Designing a minibinder against a bacterial BsuPI domain protein

The surface covered by the binder is built mainly from β-strands, together with neighbouring loops and a helical stretch. It belongs to a bacterial intracellular proteinase inhibitor BsuPI domain-containing protein. All structures and binding effects described here are computed, and none is measured.

Target sequence: MTKYPAKRSTSPFVMHNRFIIPLLVAATLAFARGSAPHKSAAKLPELSKEQKKAAVATSFAVDAANGVNFRLDVRNNTNKMLELRFRNGQTHDFYLLDSSGKEVYRWSKGKMFTQTVQNRLVKAKESTVFANRMDSSRMHGRYTAVAVLTSDNHPLEQRVEFALR

Starting binder, 89 residues: DEEDEELPLTRDETEELLREEQEDFESASSPAGREQLRAHMARAYAALRDPRATVRVTLSPPNERGQRSLTISLTDADGRPLVLAWLVA

Co-folded model of the target and the binder:
């Protein structure tokens, strides 16, 4: 999986705006640190850089405004085509654990998948998305949501916690 | 019993983090994917600007592969959660 050069991504056009604005405010210390003069502000660029260093970057979103909506984005940070290989038709899964660790929802439960090897190609600097919704009308309490990319060559798992009222 | 580390970011610092991540994922998305991402982010920005909403930023312990999850947990004024997480090395 280390087929990606450590070459930087092609920066989006938004990077240009950052450089212009700070030059005009040379005496203010808050801009570099997001208005807080604490170590947390110094930590922000480092955390962002760690995600950008990965050849395959992910973002997992759980939006519980109307049911629970799961979204997993998988971004190809390289200048080359990324192949996600799957042993069957299942490309991903989402599941929930309650506060005791019991699985109370799994998107793949009861679904049928082909048993044929599949792939998904992601062009350089592009992303692919996996998204599903579950009904949450009778659920209350704390949960752990888990996103799974079921790829053989790029397996990943990402977890978030949230509460339903 | 390892717990996530709470990062004491201000709402302005949290917004800056979200905007940087939005830039990266937006530039990588199809037109339809960009629209959906913008809708997600609009809810996040609205929550960051609403004093009735809550915001927490956490960094998980490393998993077995050494990866940590950077998580922004938002609850809007109606108590509905929006959680965004990224894996970092």
């Amino acid at each position: 999986m280390t087929k990606y050069p450590a070459k930087r991504s092609t920066s989006p056009f938004v990077m240009h705006n950052r450089f212009i604005i700070p030059l005009l405010v040379a005496a203010t210390l808050a801009f570099a640190r997001g208005s807080a003069p604490h170590k947390s502000a110094a930590k922000l660029p480092e955390l962002s850089k760690e995600q950008k260093k990965a050849a395959v970057a992910t973002s997992f979103a759980v939006d519980a405004a109307n049911g629970v909506n799961f979204r997993l984005d998988v971004r190809n940070n390289t200048n080359k085509m990324l192949e996600l290989r799957f042993r069957n038709g299942q490309t991903h899964d989402f599941y929930l654990l309650d506060s005791s660790g019991k699985e109370v929802y799994r998107w793949s439960k009861g679904k049928m998948f082909t048993q044929t090897v599949q792939n998904r190609l992601v062009k350089a600097k592009e992303s692919t998305v996996f998204a599903n919704r579950m009904d949450s009308s009778r659920m209350h309490g704390r949960y752990t949501a888990v996103a799974v990319l079921t790829s053989d060559n790029h397996p990943l798992e990402q977890r978030v916690e949230f509460a339903l009222r | 019993d390892e717990e996530d580390e709470e990062l004491p970011l201000t709402r302005d610092e949290t917004e800056e983090l979200l905007r940087e991540e939005q830039e990266d994922f937006e530039s990588a998305s199809s037109p339809a994917g960009r629209e959906q991402l913008r809708a997600h982010m609009a809810r996040a920005y609205a929550a960051l600007r609403d004093p009735r909403a809550t915001v927490r930023v956490t960094l998980s312990p490393p998993n077995e592969r050494g990866q940590r999850s950077l998580t922004i947990s938002l609850t809007d004024a109606d108590g509905r959660p929006l959680v965004l997480a990224w894996l970092v090395a």

In the starting model, the binder's third strand pairs with the target backbone at F60, V62 and A64. Its first helix runs past target K52 and R75, and its second passes target D63 and R71. Each mutant changes one binder residue and is compared with the parent sequence, meaning the best design so far.

1. P81L is predicted to weaken binding severely. Proline, on the third strand, forms a backbone hydrogen bond with target A64 and rests against that residue and F162. With leucine, the binder cannot be placed reliably. The compact ring probably fits this spot and restrains the backbone in a way that a longer, flexible side chain cannot.

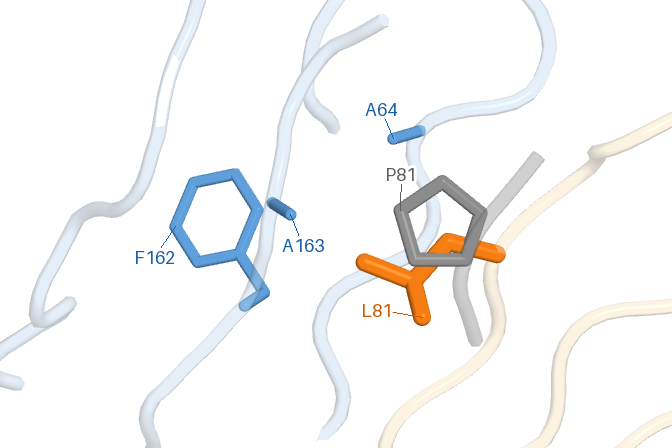
P81L beside target A64, F162 and A163, with the old side chain in gray, the new one in orange and target residues in blue. The close-ups each come from a single predicted structure, whose polar contacts are dashed; the discussion ignores those that don't recur across predictions.

2. E5D leaves computed binding about the same. Neither acid keeps a lasting contact with the target from this N-terminal loop. The binder moves, and a few contacts go, including the hydrogen bond from binder Q36 to target R71, at no apparent cost. The parent sequence is kept.

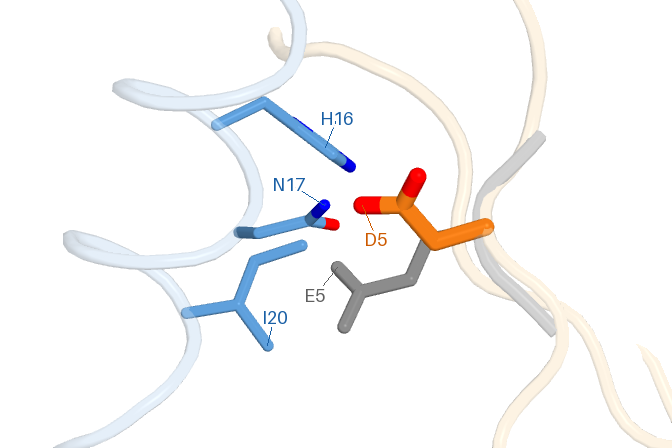
E5D near target H16, N17 and I20, with the old binder laid onto the new pose.

3. With R43A, predicted affinity falls sharply. Arginine reaches from the second helix to form a salt bridge with target D63. Alanine has neither the reach nor the charge, and the mutant yields no trustworthy binding geometry. This suggests that the charge pair helps to fix the helix on the target.

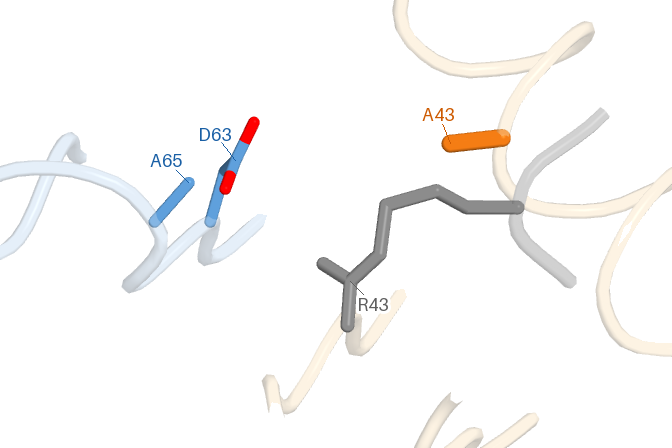
R43A with target D63 and A65.

4. A28M is predicted to be tolerated, without a gain. Alanine, in the first helix, touches target R75 and E126 and hydrogen-bonds to S127 through its backbone. Methionine keeps all of this and also reaches target N77 and K125. Other contacts lapse, including the hydrogen bond from binder W86 to target S59, so gains and losses may cancel. Alanine stays.

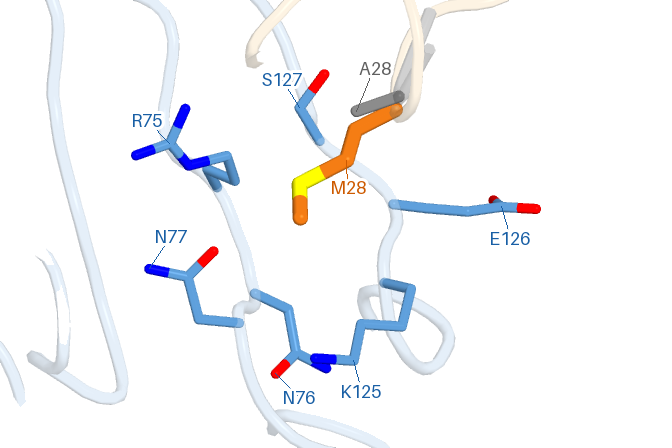
A28M among target R75, N77, K125, E126 and S127, with the old binder laid onto the new pose.

5. R43Q is predicted to impair binding, though less drastically than alanine. Glutamine cannot form the salt bridge with target D63, and again the binder's placement is uncertain. A long polar side chain may recover part of arginine's role, but both neutral replacements point to a need for positive charge.

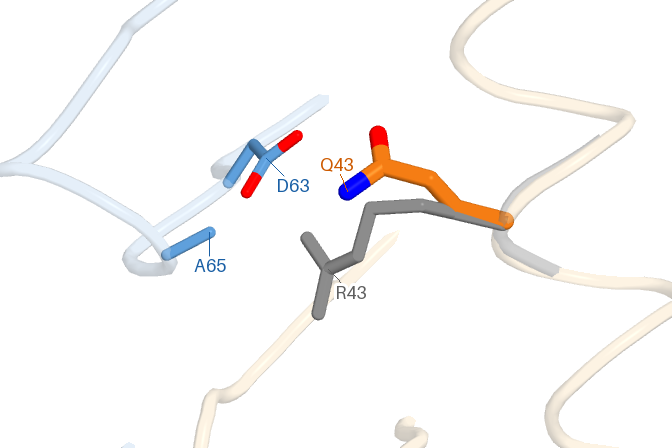
R43Q near target D63 and A65, with the mutant laid onto the earlier design's pose.

6. Predicted affinity holds steady with S69A. Serine, on the second strand, only grazes target Q158 and R159, and alanine has no persistent contact. The hydroxyl seems to contribute little, but removing it offers no benefit, so the mutation is dropped.

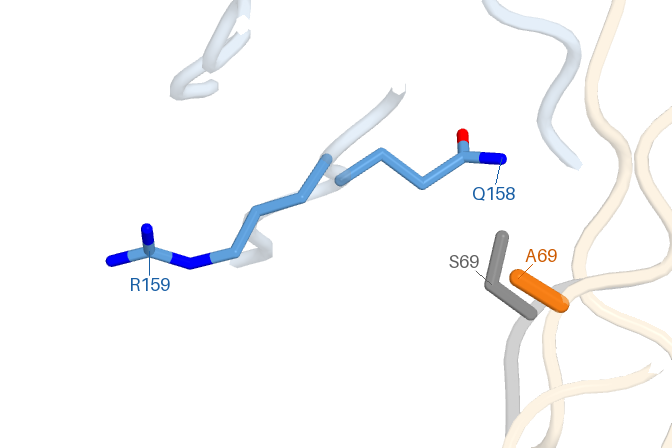
S69A near target Q158 and R159.

7. E23W makes little difference to computed binding. Neither glutamate nor tryptophan engages the target consistently from this spot on the first helix, so the large ring has no partner to bury itself against. Binder E20 loses its hydrogen bond to target S48 without evident harm. The parent sequence is unchanged.

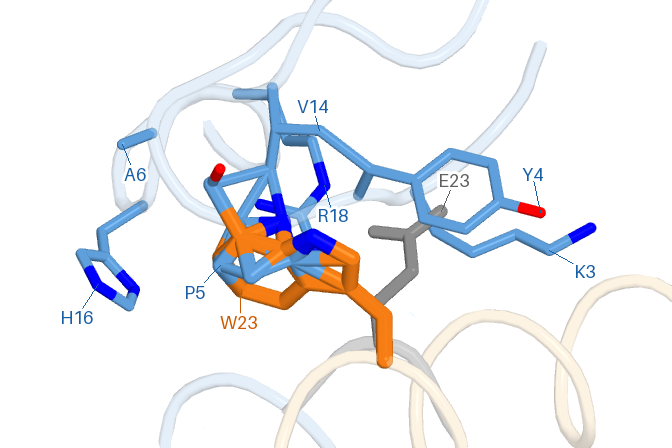
E23W with nearby target residues, including Y4, P5, H16 and R18.

8. A47M is predicted to strengthen binding greatly. The contacts do not explain why: neither side chain at this position in the second helix makes a stable contact with the target, and the bond from binder E20 to target S48 is lost as the binder resettles. Methionine might improve the binder's internal packing, but that is conjecture. This mutant becomes the parent sequence.

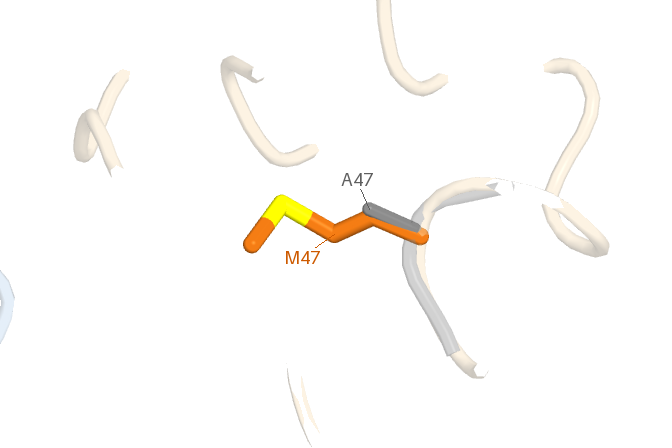
A47M, with the old binder laid onto the new pose and no target residue close enough to draw.

9. E64D is predicted to be neutral. This loop position stays clear of the target with either acid, and shortening the side chain preserves its charge. The mutation is not carried forward.

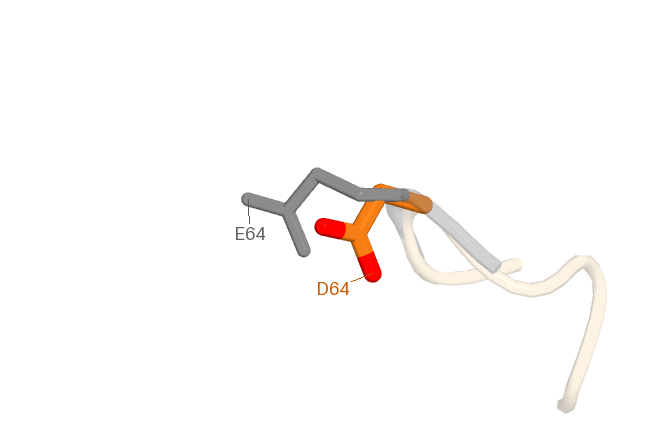
E64D, with no target residue close enough to draw.

10. Computed binding hardly moves with L17F. Leucine, in the first helix, has no regular partner on the target, whereas phenylalanine lies against target L44 and S48. Binder L87 also gains target L156, but binder F25 leaves target A57 and T58, and W86 loses its bond to target S59. The mutation appears to trade contacts without improving the overall fit, and leucine stays.

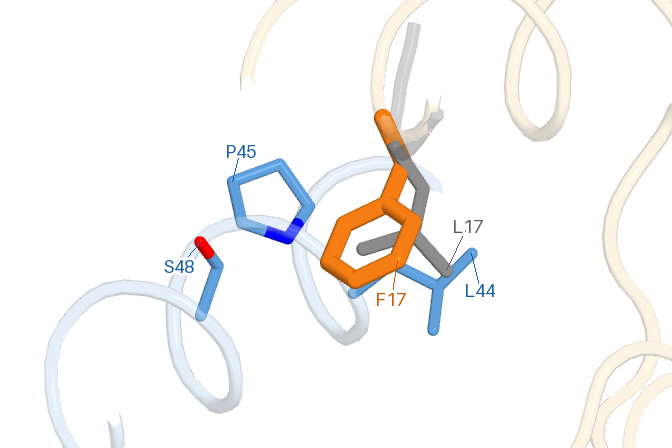
L17F beside target L44, P45 and S48, with the old binder laid onto the new pose.

11. L59D is predicted to be damaging. Leucine, on the first strand, makes a hydrophobic contact with target L47, while aspartate merely brushes target I21. A charged group is costly to bury and cannot replace leucine's nonpolar surface, which probably accounts for the loss.

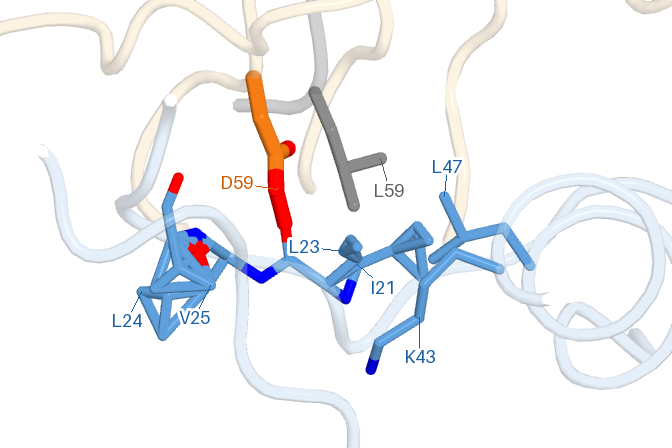
L59D with target I21, L23, L24, V25, K43 and L47.

12. E5D, now made in the parent sequence carrying M47, again leaves predicted affinity about level. Here glutamate forms a salt bridge with target K43, which the shorter aspartate does not keep. Binder Q36 also leaves target R71, while binder H40 meets target A61. A salt bridge from a terminal loop may be too mobile and exposed to count for much. Glutamate is retained.

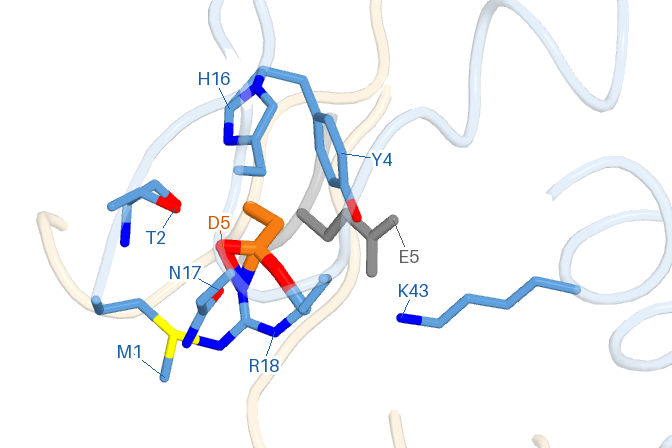
E5D with nearby target residues, including H16, R18 and K43.

13. Computed binding goes up with F25I. Phenylalanine spreads from the first helix across target A57, T58, S59, D73 and R75, while isoleucine rests on S59. In the adjusted complex, binder E21 gains a hydrogen bond to target S59 and a salt bridge with R75, and binder H40 hydrogen-bonds to target D63. Removing the ring may let polar partners approach this largely polar patch, outweighing the lost packing. I25 joins M47 in the parent sequence.

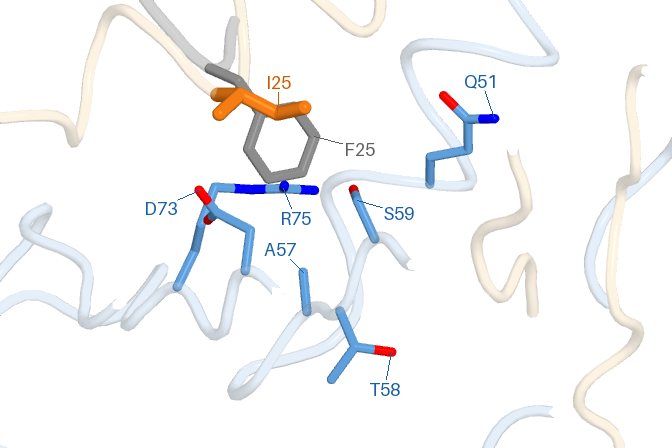
F25I with target Q51, A57, T58, S59, D73 and R75.

14. E21M is predicted to impair binding heavily. Glutamate, in the first helix, bonds to target S59 and R75, and methionine finds no lasting partner. Binder D24 gains a backbone bond to target R75, but A28 loses one to target S127. The result suggests that an acid suits the position facing this arginine far better than a nonpolar chain does.

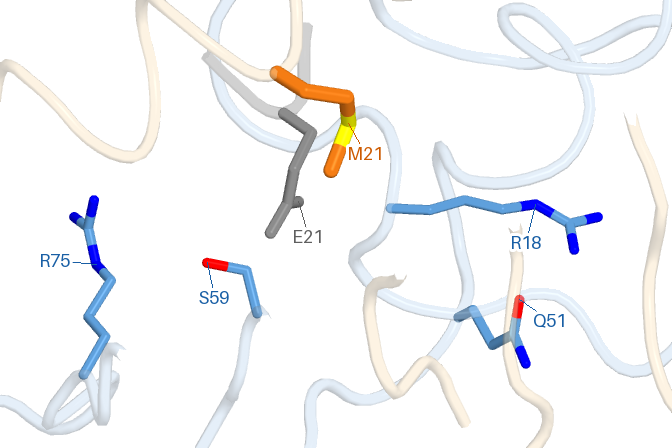
E21M with target R18, Q51, S59 and R75.

15. Predicted affinity falls steeply with E20I. Glutamate, also in the first helix, touches and hydrogen-bonds to target S48. Isoleucine instead meets target I21 and P22, and binder E21 loses its bond to target S59. Earlier mutants lost the S48 bond harmlessly, so that loss is an incomplete explanation. The branched, nonpolar side chain may favor a poorer placement of the helix.

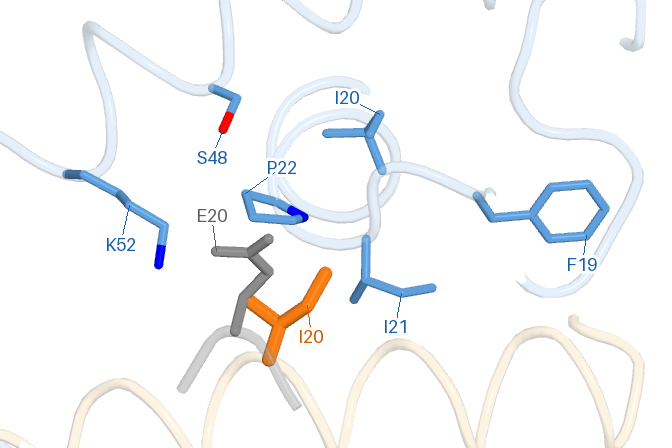
E20I with nearby target residues, including I21, P22, S48 and K52.

16. S30P is predicted to be advantageous. Serine, in the loop between the helices, has no sustained contact, whereas proline sits against target V129. Binder S29 now hydrogen-bonds to target R71 and D73, and the backbone of binder G33 bonds to R71, although E21 gives up its bond to target S59. Proline plausibly adds nonpolar contact while stiffening the loop in a useful shape. The mutant becomes the parent sequence.

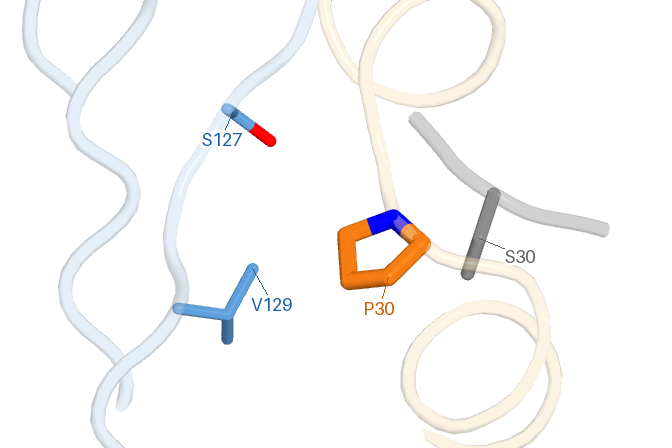
S30P beside target S127 and V129.

17. L37F leaves computed binding essentially unchanged. Leucine, in the second helix, just skims target R71, and phenylalanine lies more fully against it. Aromatic rings can pair well with arginine, but binder Q36 loses its bond to R71, and I25 leaves target S59 and D73. These losses may offset the gain, and leucine is kept.

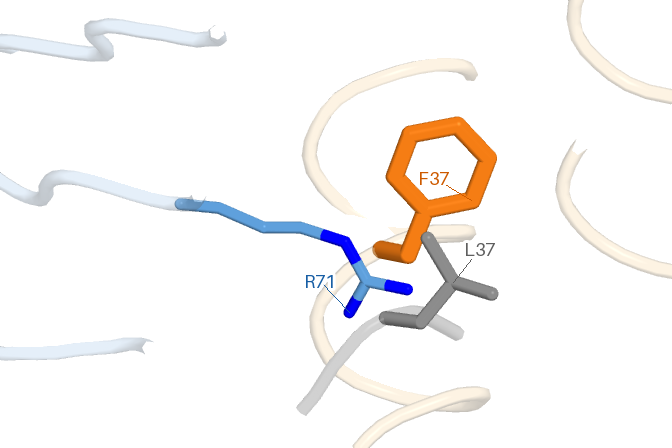
L37F beside target R71.

The best design carries A47M, F25I and S30P. Its predicted binding is far stronger than that of the starting binder, and its interface is modelled with confidence.

Final sequence: DEEDEELPLTRDETEELLREEQEDIESASPPAGREQLRAHMARAYAMLRDPRATVRVTLSPPNERGQRSLTISLTDADGRPLVLAWLVA

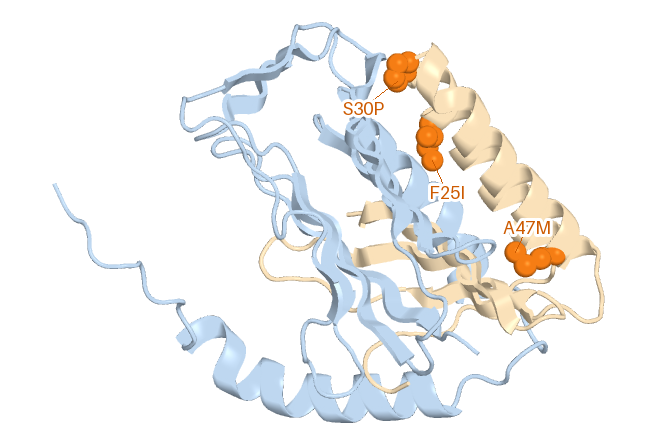
The final complex, with the target in pale blue, the binder in pale orange and the side chains that differ from the start as orange spheres.

For this target, the predictions favor a binder that pairs a strand with the target backbone and supports it with helices. Binder P81, V83 and A85 bond to target A64, V62 and F60. Of these, only position 81 is varied, and it prefers proline, which ends up against target F162 and L164. Binder position 43 needs a positive side chain facing target D63, with H40 bonding to the same acid.

Around the turn between the helices, the models favor isoleucine over phenylalanine at binder position 25, proline at 30 against target V129, and a polar S29 beside target R71 and D73. Binder position 28 bonds through its backbone and accepts alanine or methionine. Methionine at binder position 47 is strongly favored, for reasons the interface does not reveal.

The predictions argue against neutralizing binder R43, putting leucine at 81, placing an acid at 59, or making E20 or E21 nonpolar, even though positions 20, 21 and 59 have no steady contacts in the final model. Extra bulk at binder positions 17, 23, 28 or 37 brings no computed gain, even where it adds contact with the target.